Substitutions in a nanobody designed against Mesomycoplasma IF-3

The target was translation initiation factor IF-3 from Mesomycoplasma.

Target sequence: MNPKSLFQKKPSQEHQINENISFPNIFLVGSDNEKIGKMPTKEAIQMAKSNGLDLVLISIKEVKTKDNQVQKVPIAKILDYGKFRYDIKKRKRKKKKSNLLPTIAKFVSALI

Starting nanobody, numbered sequentially along the chain: EVQLVESGGGLVQAGGSLRLSCVASGITVKNHALAWYRQPPGNERDWVATIFKDLSAQADSVKGRFTVSRDNAKNTLYLQMNSLEPEDTATYYCWDALKEIWGQGTLVTVSS

Modelled complex:
């Protein structure tokens, strides 16, 4: 029996959180995906930690600027990461192996 | 048009107190992440405090002395500054994370 094959079946992907977020600035969204705004990652971490929470990188979206350039926008939330991981695992069990991901255009319209 | 207008700055003796106001128009402060920054003479702009919904945080240098708050009915952000020190001398700015706009600033001078 190969024990390495058991570790390859890990079902969840960890998110970058807190100091592990590699972006100097993030775009913060709320629990209902409402836009909050851009802020430095260090300030958002302190805001999360001061309230007993975590800053969690949710996704990286590409946004078209007025000059037709594409910028990467790191989307983050302030939340309880343990509960967030539990809710993700619960949602994945309900999905029927669908590859339906939100289109970048749909998510971008919610950001602007 | 979104505008942020700071007021309440002035000359105060060390150990004194001062309350700054930031009156917003074109946005609803209830739904925005709003912050105070300060720029000491000849220095870069430093973060002071941020408020968003039930979450708030202050920079370590002002923790326990400054309190950020808001009045949704007056659409106004406040910074209560207690136990002021000469090192708190700076121009204080209001910032809206979503609109990425600054106010004009209000000067606070703390004399020894």
């Amino acid at each position: 029996m190969n024990p390495k094959s058991l570790f390859q079946k890990k079902p969840s992907q960890e998110h970058q959180i807190n100091e592990n977020i590699s972006f100097p600035n993030i775009f913060l969204v709320g629990s209902d995906n409402e836009k909050i705004g851009k802020m430095p990652t260090k300030e958002a971490i302190q805001m999360a930690k001061s309230n007993g929470l975590d800053l969690v990188l949710i996704s990286i979206k590409e946004v078209k600027t007025k000059d037709n350039q594409v910028q990467k926008v790191p989307i983050a939330k302030i939340l309880d990461y343990g509960k967030f991981r539990y809710d993700i695992k619960k949602r994945k069990r309900k999905k029927k192996k669908s590859n339906l991901l939100p289109t970048i255009a749909k998510f971008v319209s919610a950001l602007i | 048009e979104v505008q942020l207008v700071e007021s309440g700055g002035g000359l105060v003796q060390a150990g004194g107190s001062l309350r700054l106001s930031c009156v917003a128009s074109g946005i609803t402060v209830k739904n925005h992440a709003l912050a105070w920054y300060r720029q000491p003479p000849g220095n870069e702009r430093d973060w002071v405090a941020t408020i968003f919904k039930d979450l708030s945080a202050q920079a370590d240098s002002v923790k326990g002395r400054f309190t950020v708050s808001r009045d949704n009915a007056k659409n106004t952000l406040y910074l209560q500054m207690n136990s002021l020190e000469p090192e708190d001398t700076a121009t204080y700015y209001c910032w809206d994370a979503l609109k990425e706009i600054w106010g004009q600033g209000t000067l606070v001078t703390v004399s020894s």

All structures here were computed, and every effect on binding is a prediction drawn from them, not a measurement.

Following Phe52 to Pro and Leu55 to Tyr, both in CDR2, the binder was predicted to bind far less tightly than its parent, the starting design. Phe52 had rested against target Ile36, and Leu55 against target Met47, Asn51 and Ile78. The mutant could not be placed reliably. Proline may have distorted the loop, or tyrosine may have crowded the target.

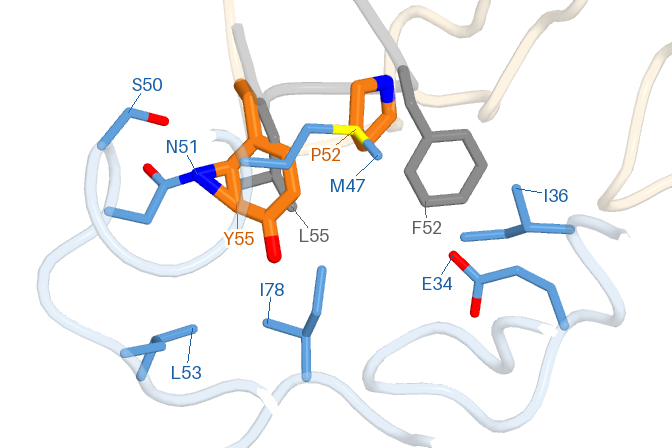
Phe52 to Pro and Leu55 to Tyr near target Ile36, Met47, Asn51 and Ile78, with old side chains gray, new ones orange and target residues blue. Only one of the repeated predictions is pictured each time, with dashes for its possible hydrogen bonds; a bond that most other predictions lack is treated as absent in the text.

Modelling placed Thr50 to Ile with Ala57 to Met far below the parent. Both small CDR2 residues had lain against Met47 on the target's helix, and the mutant had no dependable binding geometry. Although methionine suits greasy neighbors, there may have been too little room to enlarge both.

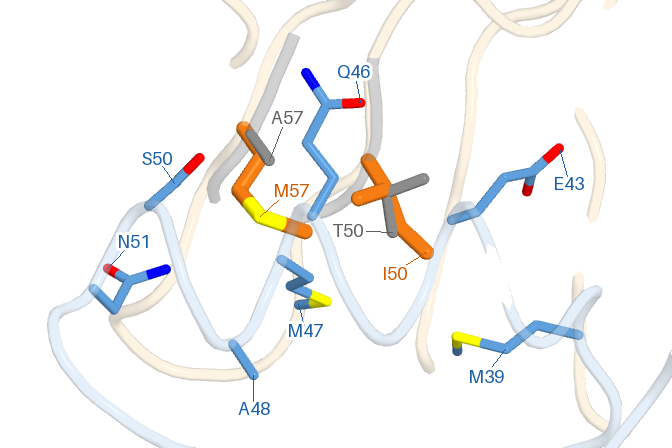
Thr50 to Ile and Ala57 to Met, overlaid on the parent's pose near target Glu43, Gln46 and Met47.

Taking on Ala33 to Pro in CDR1 and Glu100 to Pro in CDR3 brought a large predicted loss of binding. Ala33 had only grazed target Ile36 and Met39, and Glu100 target Lys38, yet no convincing complex emerged. Proline restricts the backbone and lacks an amide hydrogen, which may have mattered beside this target strand.

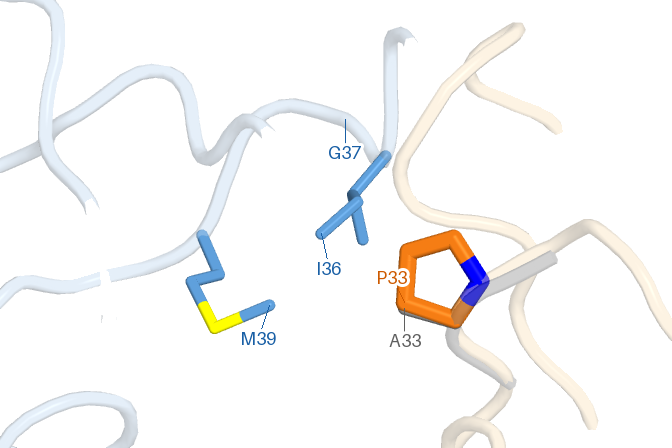
Ala33 to Pro, overlaid on the parent's pose near target Ile36, Gly37 and Met39.

With His32 to Tyr in CDR1 and Gln58 to Ala in CDR2, the binder was expected to bind better, and this mutant became the parent. His32 had made no lasting contact, while Tyr32 brushed target Lys35 and Ile36. Ala58 kept the hydrogen bond to target Gln46, which needed only the binder's backbone. Elsewhere, a backbone bond to target Ile36 passed from Leu98 to Ala33, Phe52 gained target Leu28 and Ile78, and Leu55 lost target Met47 and Ile78. The gain could not be assigned to either substitution.

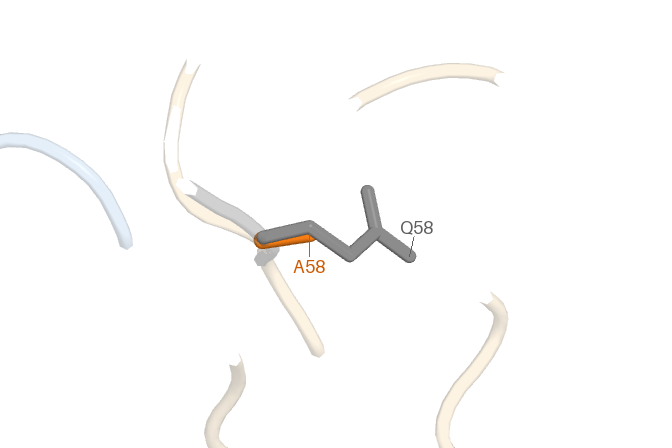
Gln58 to Ala, with no target residue near enough to be drawn.

After Lys53 to His and Ala58 back to Gln, both in CDR2, predicted binding was about as tight as before, and the parent was kept. His53 gave up lysine's salt bridge to target Glu34 but lay against both that residue and target Ile36. The backbone bond from position 58 persisted. Unless the two effects cancelled, neither the salt bridge nor that side chain mattered much.

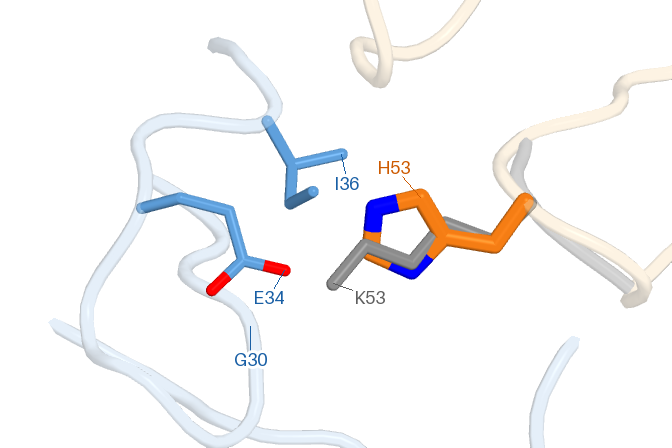
Lys53 to His near target Gly30, Glu34 and Ile36.

Phe52 to Ile with Glu100 to Gln was computed to rank above the parent, and both were carried forward. The smaller Ile52 kept target Ile36 and Met47 but released Leu28 and Ile78. Glu100 had leaned on target Lys38, whereas Gln100 hydrogen-bonded to its backbone, plausibly because an amide can donate a bond that a carboxylate cannot. Trp95 gained target Met39, Leu98 traded target Phe27 and Lys35 for Ile36, and Ala33 lost its backbone bond. Either substitution could have supplied the benefit.

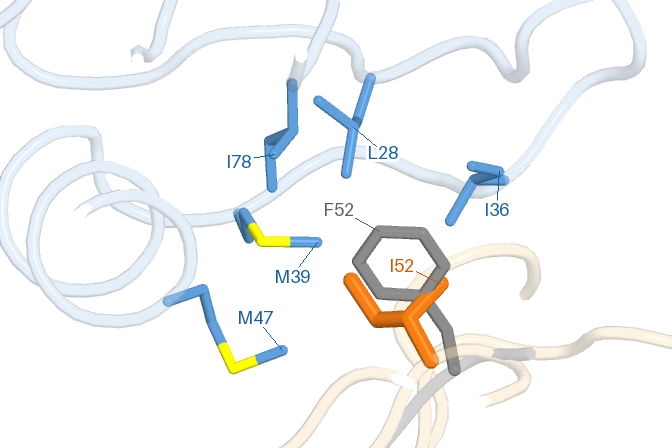
Phe52 to Ile among target Leu28, Ile36, Met39, Met47 and Ile78.

Adopting Ile52 to Leu and Leu55 to Thr meant a large loss of modelled binding. Ile52 had bridged target Ile36 and Met47, and Leu55 now sat against target Asn51 and Leu53. The mutant found no trustworthy placement. Since leucine preserved the size and greasiness of position 52, the shorter, more polar Thr55 was the likelier cause, though it was not isolated.

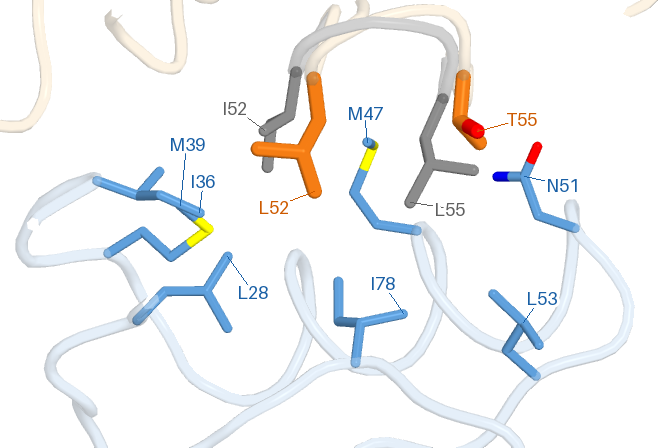
Ile52 to Leu and Leu55 to Thr, overlaid on the parent's pose near target Ile36, Met47, Asn51 and Leu53.

With Ser56 to Tyr in CDR2 and Trp95 to Gln in CDR3, the binder was predicted to bind far worse. Tyr56 preserved the backbone hydrogen bond to target Asn51, but Gln95 lost the contact tryptophan had made with target Met39, and Leu55 shifted from target Leu53 to Ile78. Removing a broad ring from beside a methionine probably cost hydrophobic burial, although Tyr56 may have shared the blame.

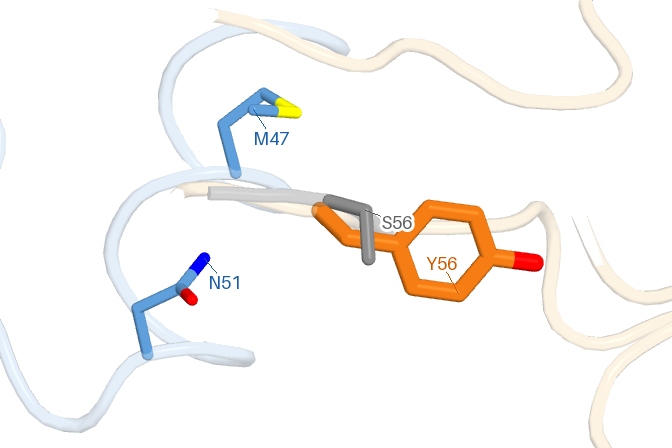
Ser56 to Tyr near target Met47 and Asn51.

Following Ser56 to Val and, in CDR3, Leu98 to Ile, the binder was expected to hold the target far less tightly. Val56 kept the backbone bond to target Asn51, and Ile98 added target Lys35 to leucine's contacts with Ile36 and Gly37. Ala33 regained its bond to target Ile36, while framework Asp60 lost one to target Gln46. These modest changes did not explain so large a drop.

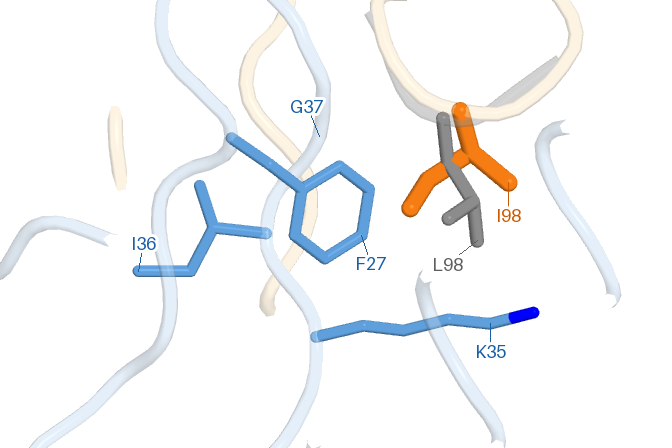
Leu98 to Ile near target Phe27, Lys35, Ile36 and Gly37.

The calculations put Asn31 to Met in CDR1, together with Lys53 to Phe, above the parent, and this mutant replaced it. Neither residue at position 31 held a steady contact. Phe53 exchanged the salt bridge to target Glu34 for packing against Glu34 and Ile36. Tyr32 settled onto the same pair, and Ile52 reached target Leu28. Aromatic cover may have suited this patch better than a charge, but His53 had touched the same residues without a net gain, and an indirect effect of Met31 remained possible.

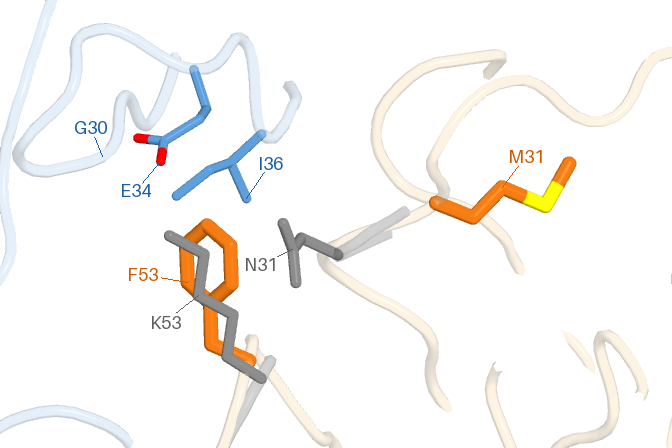
Asn31 to Met and Lys53 to Phe, with target Gly30, Glu34 and Ile36.

Introducing Leu55 to Ala and Ser56 to Asp resulted in a large predicted loss of binding. Leu55 had covered target Asn51 and Leu53, and the backbone of Ser56 had bonded to that asparagine. No reliable complex was obtained. Alanine removed most of a hydrophobic side chain and aspartate brought a charge to the contact, so either could have been harmful.

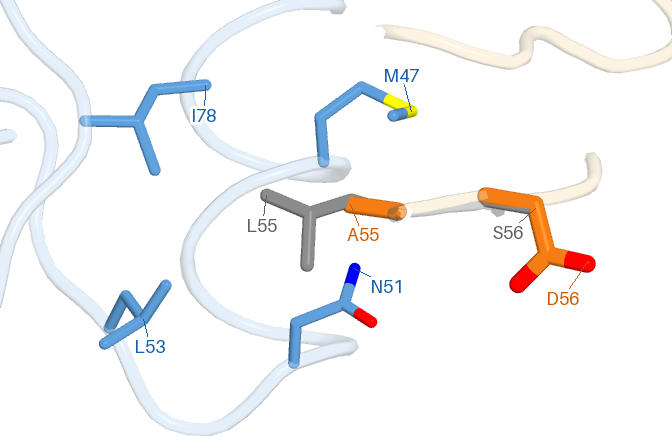
Leu55 to Ala and Ser56 to Asp, overlaid on the parent's pose near target Met47, Asn51, Leu53 and Ile78.

With Ala97 to Leu and Leu98 to Trp in CDR3, the binder was computed to bind worse. Ala97 had nestled against target Gly37 and paired backbone to backbone with Lys38, whereas Leu97 touched only target Met39. Trp98 kept target Lys35 and reached Phe27 but left Ile36 and Gly37. Tyr32 also lost target Glu34, and Trp95 lost target Met39. The added bulk seemed to lift CDR3 off the strand.

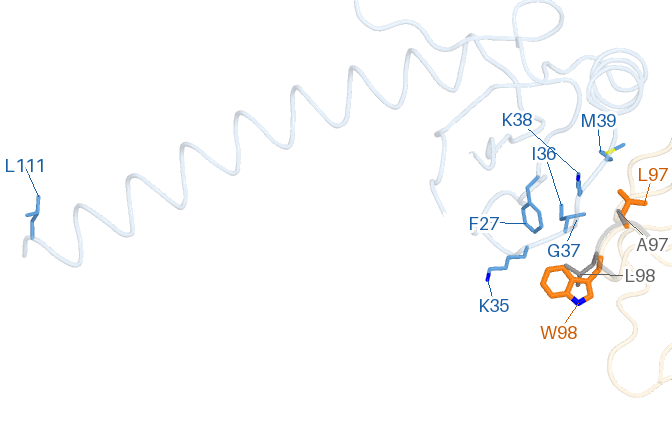
Ala97 to Leu and Leu98 to Trp near target Phe27 and the stretch from Lys35 to Met39.

After Ala33 to Tyr and Phe53 to His, the binder was predicted to bind far less tightly. Unlike the small alanine, Tyr33 pressed on target Met39 and hydrogen-bonded to Glu43. His53 kept target Ile36, touched Gly30 and bonded to Asp32 and Glu34. However, the binder shifted, and framework Tyr37 and Trp47 both lost target Glu43. The new bonds apparently could not repay that displacement. As His53 had seemed tolerated earlier, Tyr33 was the stronger suspect.

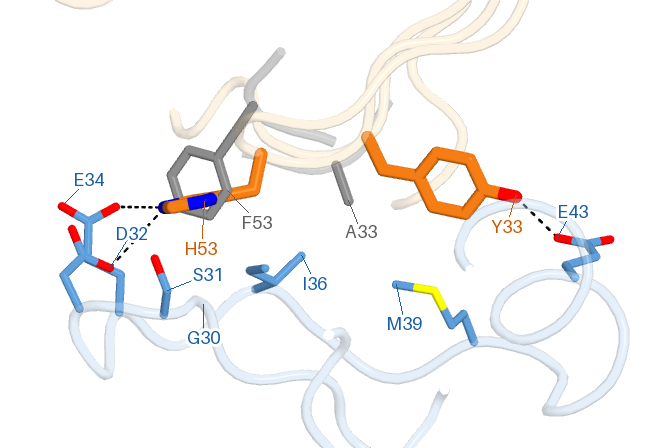
Ala33 to Tyr and Phe53 to His near target Asp32, Glu34, Ile36, Met39 and Glu43.

Modelling ranked Tyr32 to Thr with Ser56 to Asp far below the parent. The mutant had no credible docked arrangement. Threonine was probably too short to replace the ring lying on target Glu34 and Ile36, but Asp56, beside target Asn51, had already appeared in one such mutant and might have been sufficient alone.

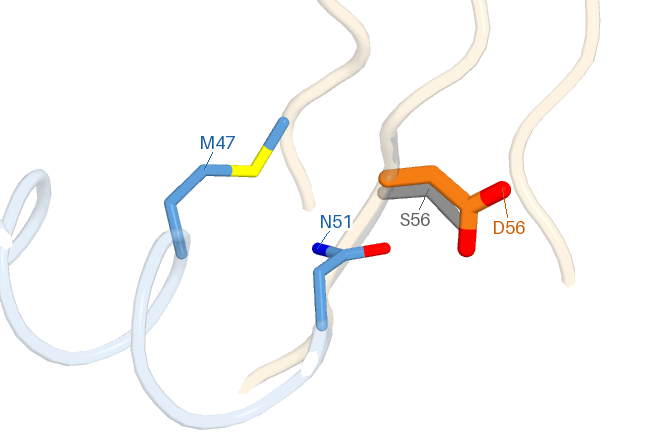
Ser56 to Asp near target Met47 and Asn51.

Taking on Tyr32 back to His and Ala97 to Asn led to a large expected loss of binding, with no dependable model of the complex. Tyr32 had covered target Glu34 and Ile36, and Ala97 had fitted against target Gly37 and Lys38. Because the starting design docked with His32, suspicion fell more on the larger, polar Asn97.

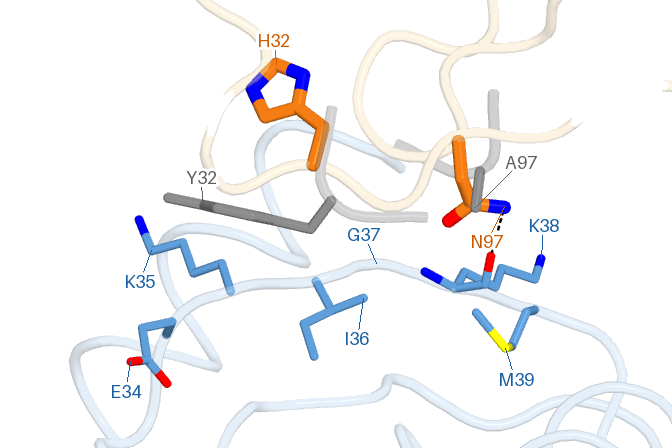
Tyr32 to His and Ala97 to Asn along target Glu34 to Met39.

With Ala97 to Ser and Gln100 to Trp in place, predicted binding was far worse. Both original residues had bonded to the backbone of target Lys38, and the mutant could not be positioned with confidence. Serine may have put a hydroxyl into a snug spot, while tryptophan replaced the glutamine amide with a bulky ring.

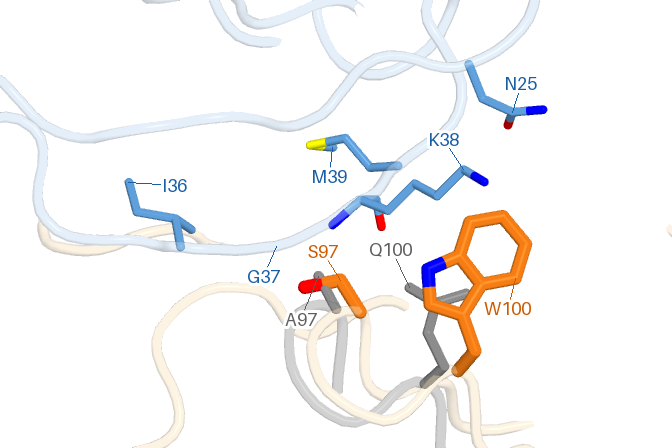
Ala97 to Ser and Gln100 to Trp near target Gly37, Lys38 and Met39.

Following Leu55 to Gly and Leu98 to Tyr, the binder was modelled as binding far less tightly, and its placement was uncertain. Glycine left no side chain to meet target Asn51 and Leu53. Tyrosine may have fitted poorly where leucine had lain along target Lys35, Ile36 and Gly37.

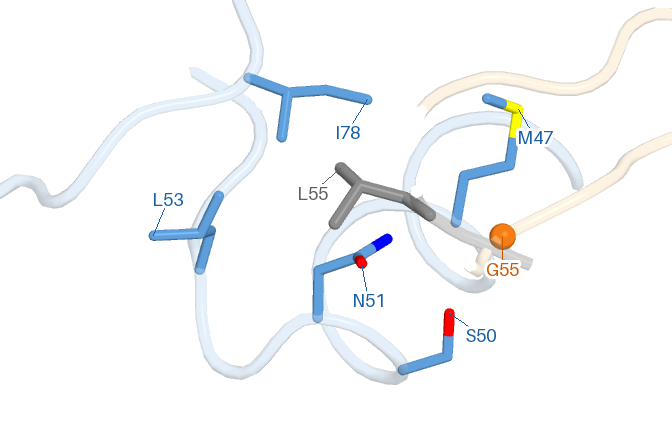
Leu55 to Gly near target Met47, Asn51, Leu53 and Ile78.

Leu55 to Val with Leu98 to Pro fell far below the parent in predicted binding, again without a reliable complex. Valine may have been too short to reach target Asn51 and Leu53. Proline could have bent CDR3 away from target Lys35 to Gly37 and disturbed the neighboring backbone bond from Ala97.

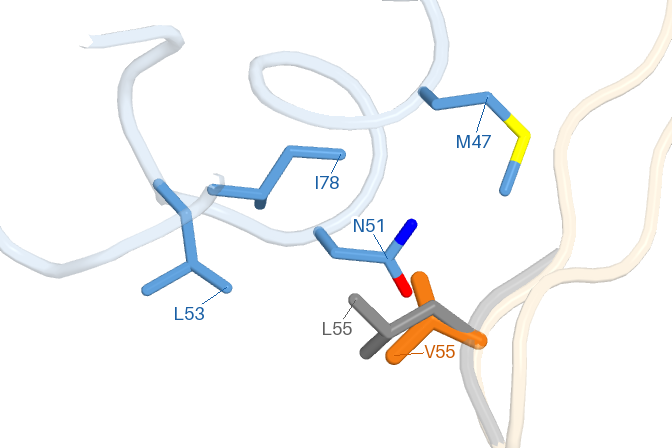
Leu55 to Val, overlaid on the parent's pose near target Met47, Asn51, Leu53 and Ile78.

The best design carried Asn31 to Met, His32 to Tyr, Phe52 to Ile, Lys53 to Phe, Gln58 to Ala and Glu100 to Gln. It was predicted to bind far better than the starting design, with a confidently modelled interface.

Final sequence: EVQLVESGGGLVQAGGSLRLSCVASGITVKMYALAWYRQPPGNERDWVATIIFDLSAAADSVKGRFTVSRDNAKNTLYLQMNSLEPEDTATYYCWDALKQIWGQGTLVTVSS

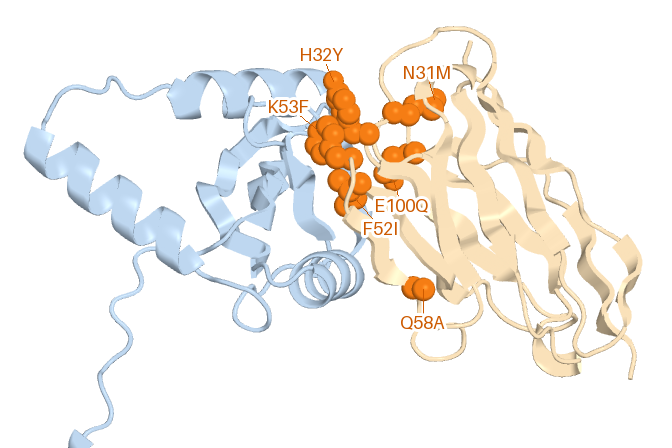
The whole final complex, with the target pale blue, the binder pale orange and side chains that differ from the start as orange spheres.

The predictions favored a binder that covered the hydrophobic surface between the target's Ile36 strand and Met47 helix. That meant aromatic rings at binder positions 32 and 53 over target Glu34 and Ile36, a branched hydrophobic Ile52 among target Leu28, Ile36, Met39 and Met47, and Trp95 against target Met39. Along the strand, they favored a tiny nonpolar Ala97 at target Gly37 with its backbone paired to Lys38, Leu98 beside it, and an amide at position 100 for the same lysine's backbone.

On the helix, the favored arrangement kept framework Tyr37 and Trp47 at target Glu43, small Thr50 and Ala57 against target Met47, and Leu55 over target Asn51 and Leu53. Positions 56 and 58 bonded to target Asn51 and Gln46 through their backbones. Alanine sufficed at 58, but serine was the safe choice at 56.

The predictions disfavored prolines in the contacting loops, extra bulk at positions 33, 50, 57 and 97, and new hydrogen bonds gained by shifting the binder. Every mutant that replaced Leu55, Ser56, Ala97 or Leu98 also did worse. Since substitutions always came in pairs, these preferences for individual residues remain inferences.